# Designing a nanobody against a DUF6930 protein

The target is a DUF6930 domain-containing protein from the Parcubacteria group.

Target sequence: MTLLKQDNVCPLSVEVDIAPAFGFGLITDKKGQRPGVPYLLLAAENQTGFVVGQHLAYYEEMYHHLSDIMERILLESPMHLPHQFLIKQEITRRNLQPLARSLNIKIKKTSRLTAIAEARRALSRFTSRTVS

Starting nanobody, numbered sequentially like the target: QVQLQESGGGLVQPGGSLRLSCSASGSGFSINVMGWYRQALGKQRELVANIFGFRLTNYIDSVKGRFTISRDNAKNMVYLQMNSLKPEDTAVYFCNAEASNARDSGEAYDYWGQGTQVTVSS

The two are predicted to dock like this:
């Protein structure tokens, strides 16, 4: 049995969650909005709570392109590829599966996403600060 | 505990440029929001720019197009590139980080650096 400190560091897990962004005032949107309620994807490192990526899209677009969206987030983020995704909903697991298989990333379904919960609170505080 | 250290202030002529840097250190916390505030003599401290994660940024109107906030790949440095500086930008600039315990619940605290003086005069 060989234990290498770097090889045996806790596996990197990324929490991924998608929820309605109704009422969020995000500053980064520089184009006209489509009618309807957008959904916000957040991806956060499980152990540190740091947000590695986010994406706004309408429901069908979000889930139809979920693997492509998440792949882009991983490529644009200066993080190592995660060993696993942590998710809450079966629709999220199903639509991430193509990417997860392609990159040998495990998917674990869980009832609680602690880093996402804190990330949402931090984002809410951040958007409140953008308007005096 | 989070500790912040700023650098990069100084004296510059109008139209000049400065780059402020801030390092954050400490463990056991999540820092998704970092930013820069400034306080001119006799005035209240005001937000200049902040950043959520790597890419969601905000600026007050008076600095838009002139100032750029960014964050390094290792997540522990934030920068403020200040171009086309005006006398009105003269102030002490403070680095800010909003930190929370990634494993506990709900409480977030603001941490502040000691400040770095930026002076724009001919």

All structures and effects here are computed predictions, and no binding has been measured.

## 1. S30H, G53F and L56V

Problem: The binder's Ser30 hydrogen-bonds to the backbone of target Thr48, Gly53 grazes target Phe50 and Val51, and Leu56 rests against target Gln54 and Phe126. How does mutating all three compare with the baseline, our best design so far?

Solution: The mutant is far inferior by the score, with no reliable pose. Added bulk may crowd the interface, but no single mutation can be blamed.

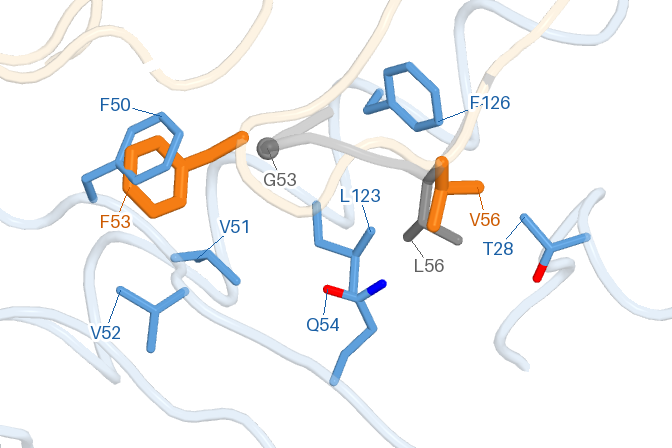
L56V and G53F overlaid on the baseline pose near target Phe50, Val51, Gln54 and Phe126, with old side chains gray, new ones orange and target residues blue. Throughout, dashed lines are the polar contacts of just the one model drawn; the text counts only contacts that most of the models share.

## 2. E98D

Problem: Glu98 in the binder's CDR3 forms salt bridges with target Arg125 and Arg129. What if this acid is shortened?

Solution: The modelled interaction gets stronger, and E98D enters the baseline. Asp98 keeps both bridges and now lies against Arg129 as well as Arg125, while binder Val33 reaches target Ala122. The shorter acid probably lets the surfaces sit closer.

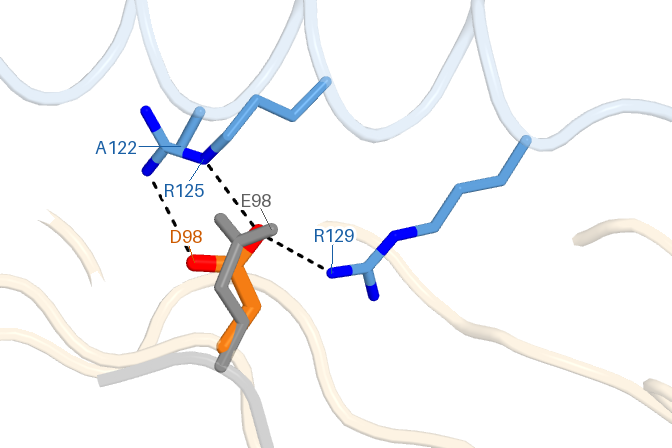
E98D with target Ala122, Arg125 and Arg129.

## 3. R55V

Problem: Arg55 in the binder's CDR2 pairs with target Glu76. What does trading that charge for valine do?

Solution: The mutation is predicted to be tolerated, but is not adopted. Val55 meets target Gln54, which also gains a backbone hydrogen bond with binder Phe52. These contacts may offset the lost salt bridge and some lost packing on target Phe50 and Val51.

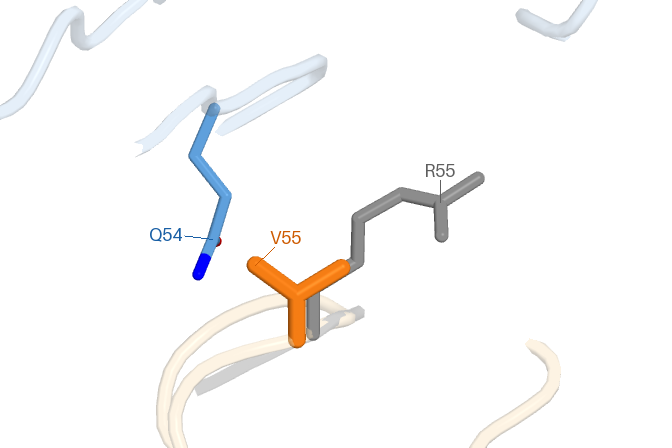
R55V beside target Gln54, with the old binder overlaid on the new pose.

## 4. T57P

Problem: The binder's Thr57 only brushes target Phe126. How does a rigid proline fare here?

Solution: Predicted binding is essentially unchanged, so the baseline stands. Pro57 is equally peripheral, which may explain the indifference. Elsewhere, binder Lys75 loses its salt bridge to target Glu45 at no evident cost.

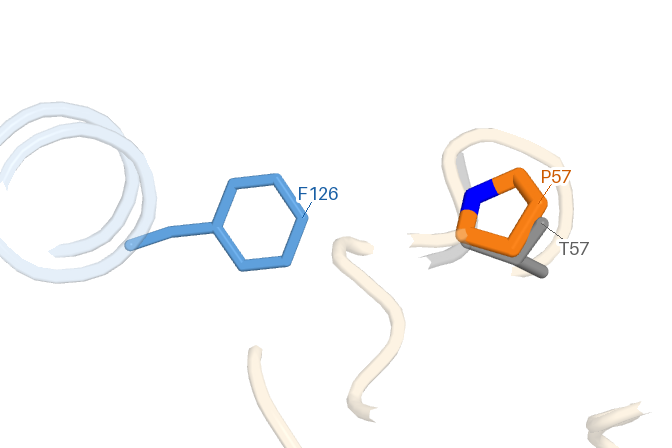
T57P near target Phe126.

## 5. G53T, F54H and T57Y

Problem: The binder's Phe54 lies against target Phe50 and Pro78, while Gly53 and Thr57 make only glancing contact. What follows from changing them together?

Solution: The predicted loss is large, and no dependable pose emerges. Histidine is more polar than phenylalanine, and threonine may strain a turn suited to glycine, but these effects cannot be separated.

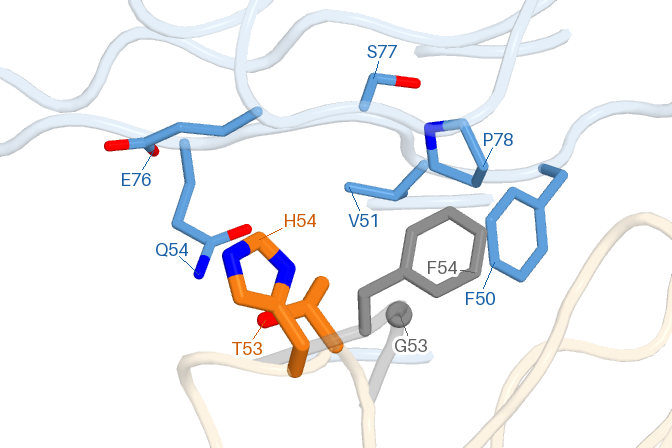
F54H and G53T overlaid on the baseline pose near target Phe50, Val51 and Pro78.

## 6. A102V

Problem: Ala102 in the binder's CDR3 has no lasting contact with the target. Does a larger side chain matter?

Solution: The mutant is level by the score and is set aside. Val102 reaches target Thr48, but binder Ser30 loses its hydrogen bond to that residue and the Lys75 salt bridge disappears. The changes may cancel.

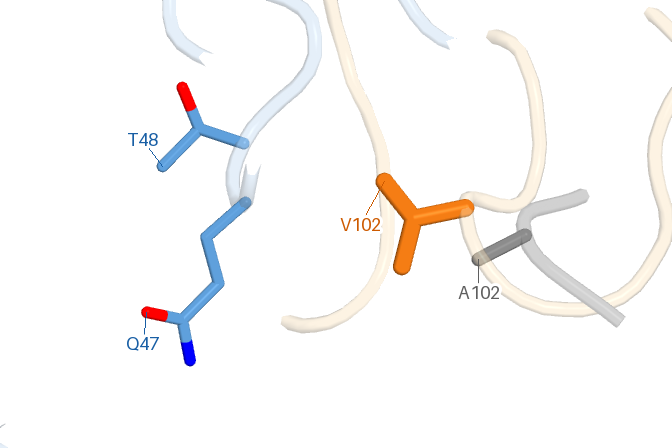
A102V beside target Gln47 and Thr48.

## 7. F52I, D98N and S105G

Problem: The binder's Phe52 sits among target Val51, Ala122, Leu123 and Phe126, Asp98 pairs with target Arg125 and Arg129, and Ser105 skims target Arg121. What is the combined effect?

Solution: Predicted binding is much weaker, and the binder cannot be placed with confidence. Removing both an aromatic ring and a paired charge is a plausible cause, though neither is tested alone.

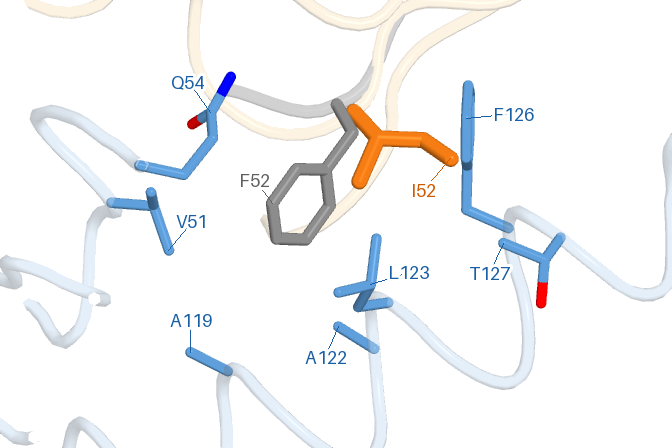
F52I overlaid on the baseline pose among target Val51, Ala122, Leu123 and Phe126.

## 8. N32M, F52L and L56F

Problem: The binder's Asn32 hydrogen-bonds to the backbone of target Gly49 and Val51, while Phe52 and Leu56 both touch target Phe126. How does this hydrophobic trio compare?

Solution: The set is predicted to be severely damaging, leaving the pose uncertain. Methionine cannot reproduce the amide's hydrogen bonds, and moving the ring from position 52 to 56 may also spoil the fit.

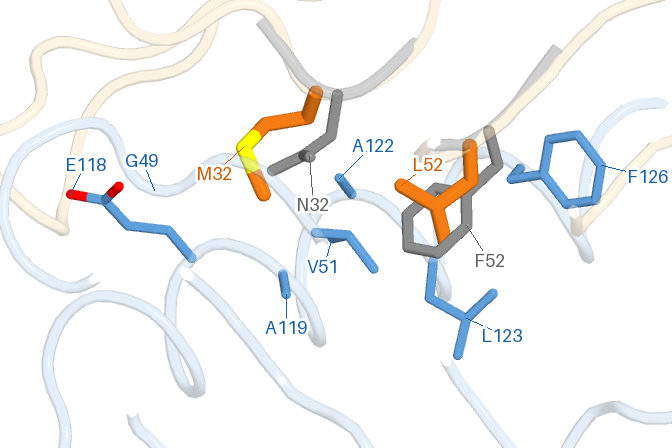
N32M and F52L with target Gly49, Val51, Leu123 and Phe126.

## 9. S30A, R55V and A102V

Problem: The binder's Ser30 bonds to target Thr48, Arg55 pairs with target Glu76, and Ala102 has no steady partner. What happens when S30A joins the two valine mutations?

Solution: The mutant is superior by the score, and all three mutations join E98D in the baseline. Ala30 nestles against target Gly49 and Phe50, Val55 against Gln54, and Val102 against Thr48 and Thr114. Binder Phe52 trades target Val51 for Ala119, and binder Phe54 leaves target Pro78 and gains a backbone hydrogen bond to Gln54.

Each valine was neutral alone, so the gain may come from Ala30 or from the combination. Since Val102 alone already cost Ser30 its hydrogen bond, the hydroxyl may have become dispensable.

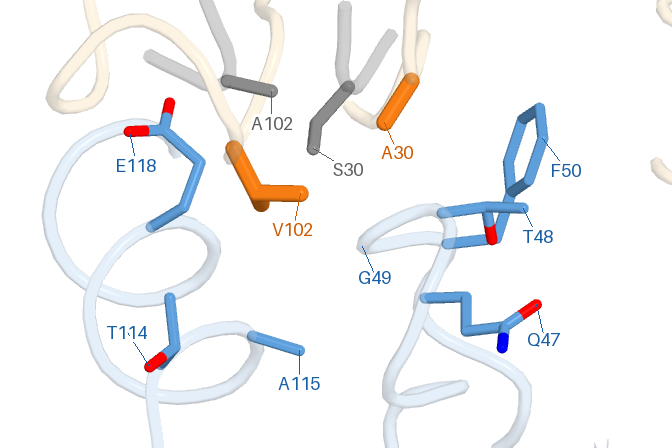
S30A and A102V with target Thr48, Gly49, Phe50 and Thr114.

## 10. E107K

Problem: The binder's Glu107 makes no persistent target contact. What does reversing its charge do?

Solution: The modelled interaction holds steady, and Glu107 stays. Lys107 only just reaches target Glu118, probably too loosely for the opposite charges to help.

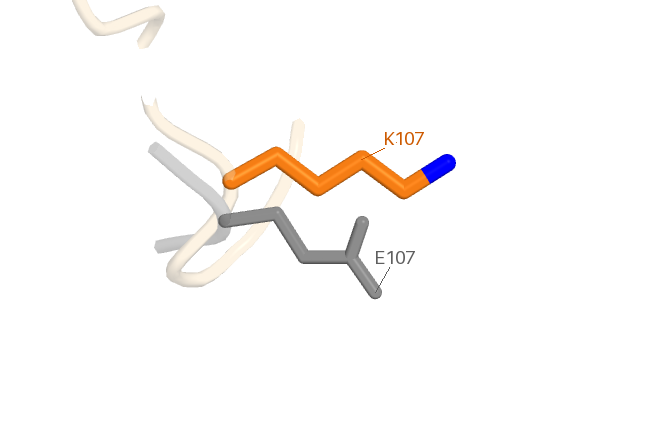
E107K, with no target residue near enough to be drawn.

## 11. N32G, G106P and D110Y

Problem: The binder's Asn32 bonds to the backbone of target Gly49 and Val51, Gly106 grazes target Glu118 and Arg121, and Asp110 pairs with target Arg129. How does this mutant fare?

Solution: A large predicted loss follows, with no trustworthy pose. Two polar anchors are removed while proline constrains CDR3, and any of these could contribute.

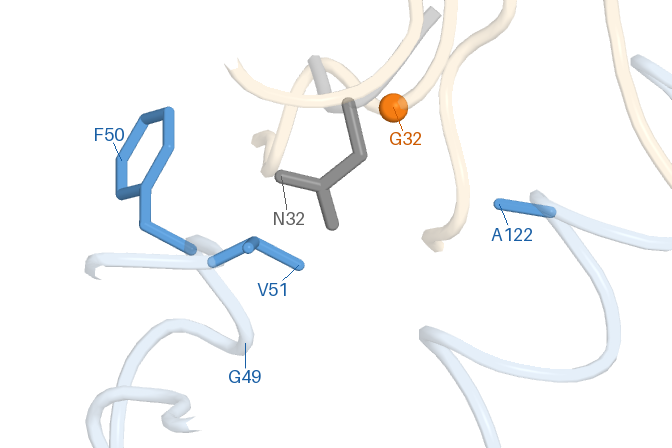
N32G overlaid on the baseline pose near target Gly49, Phe50 and Val51.

## 12. V55G

Problem: The binder's Val55 leans on target Gln54. What if its side chain is removed?

Solution: The modelled interaction gets far weaker, and no clear pose remains, so Val55 stays. Both arginine and valine serve here, suggesting that the position needs a side chain, either for contact or to limit loop flexibility.

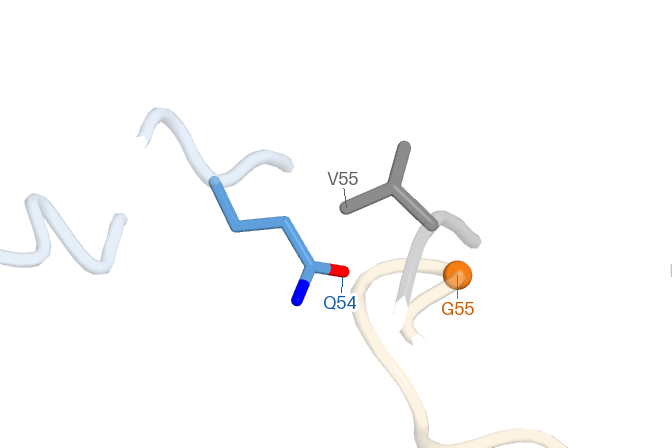
V55G overlaid on the baseline pose beside target Gln54.

## 13. A30G

Problem: The binder's Ala30 touches target Gly49 and Phe50. How much does one methyl group count?

Solution: Predicted binding is weaker, and Ala30 is retained. Gly30 merely brushes target Thr48, while binder Phe52 slips from target Ala119 back to Val51 and Phe54 loses its backbone hydrogen bond. The methyl probably helps seat the neighbouring loop too.

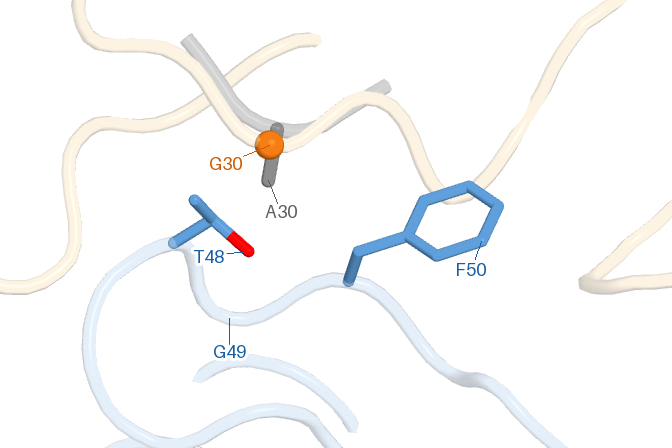
A30G with target Thr48, Gly49 and Phe50.

## 14. F29V, A30T and V33E

Problem: In the binder's CDR1, Phe29 has no stable target contact, Ala30 meets target Gly49 and Phe50, and Val33 meets target Ala122 and Phe126. What do these mutations bring?

Solution: By the score, the mutant is far inferior and is dropped. Glu33 gains a salt bridge to target Arg129 but loses Ala122, Thr30 loses Gly49, and Val29 still has no partner. A charge beside hydrophobic Phe126 may be costly, though the other mutations could share the blame.

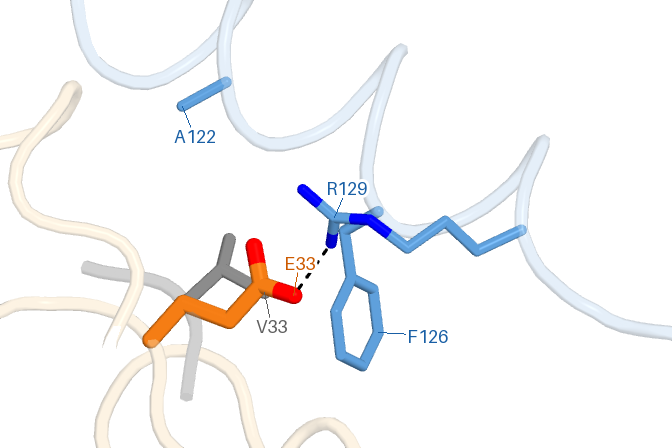
V33E with target Ala122, Phe126 and Arg129.

## 15. I51Y

Problem: The binder's Ile51 has only a faint contact with target Phe126. What does an aromatic ring do here?

Solution: The mutation is predicted to be highly damaging and is rejected. Tyr51 is just as marginal, and binder Ala108 loses contact with target Arg125. The contacts hardly explain so large an effect, and the ring may instead disturb the nanobody's core.

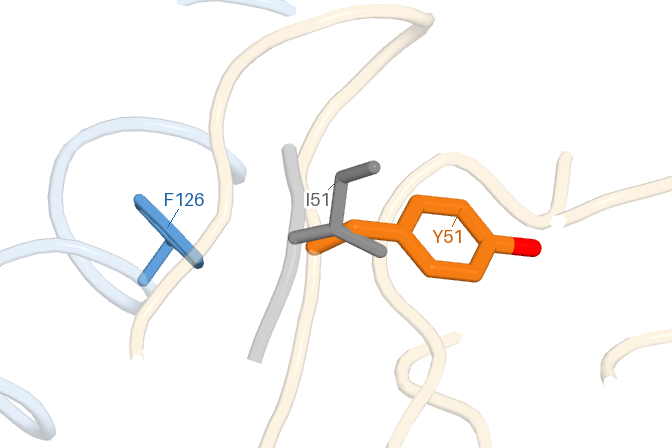
I51Y near target Phe126.

## What this target wants

The best design, from trial 9, carries S30A, R55V, E98D and A102V. It is far superior to the start by the score, with a confidently predicted interface.

Final sequence: QVQLQESGGGLVQPGGSLRLSCSASGSGFAINVMGWYRQALGKQRELVANIFGFVLTNYIDSVKGRFTISRDNAKNMVYLQMNSLKPEDTAVYFCNADASNVRDSGEAYDYWGQGTQVTVSS

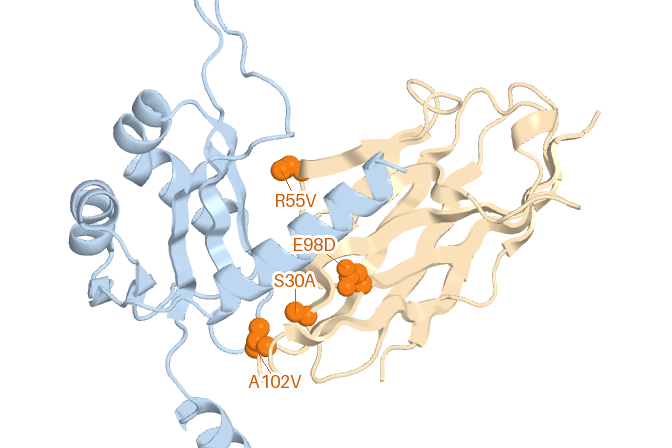
The final complex, with the target pale blue, the binder pale orange and side chains that differ from the start as orange spheres.

The predictions favor a hydrophobic centre, with binder Phe52 against target Leu42, Ala119, Ala122, Leu123 and Phe126, flanked by binder Val33 and Leu56. Beside it, target Arg125 and Arg129 call for acids: aspartate rather than glutamate at binder position 98, supported by Asp110. Binder Asn32 supplies an amide for the backbone of target Gly49 and Val51. Support for Asn32, Val33, Phe52, Leu56 and Asp110 rests on contacts and combined mutations only.

At the edges, the predictions favor small nonpolar side chains together: binder Ala30 on target Gly49 and Phe50, Val55 on Gln54, and Val102 on Thr48 and Thr114. They disfavor glycine at binder positions 30 and 55 and tyrosine at 51, and both mutants that replace Gly53 fare poorly. The changes tried at the peripheral positions 57 and 107, when made alone, offer no predicted gain.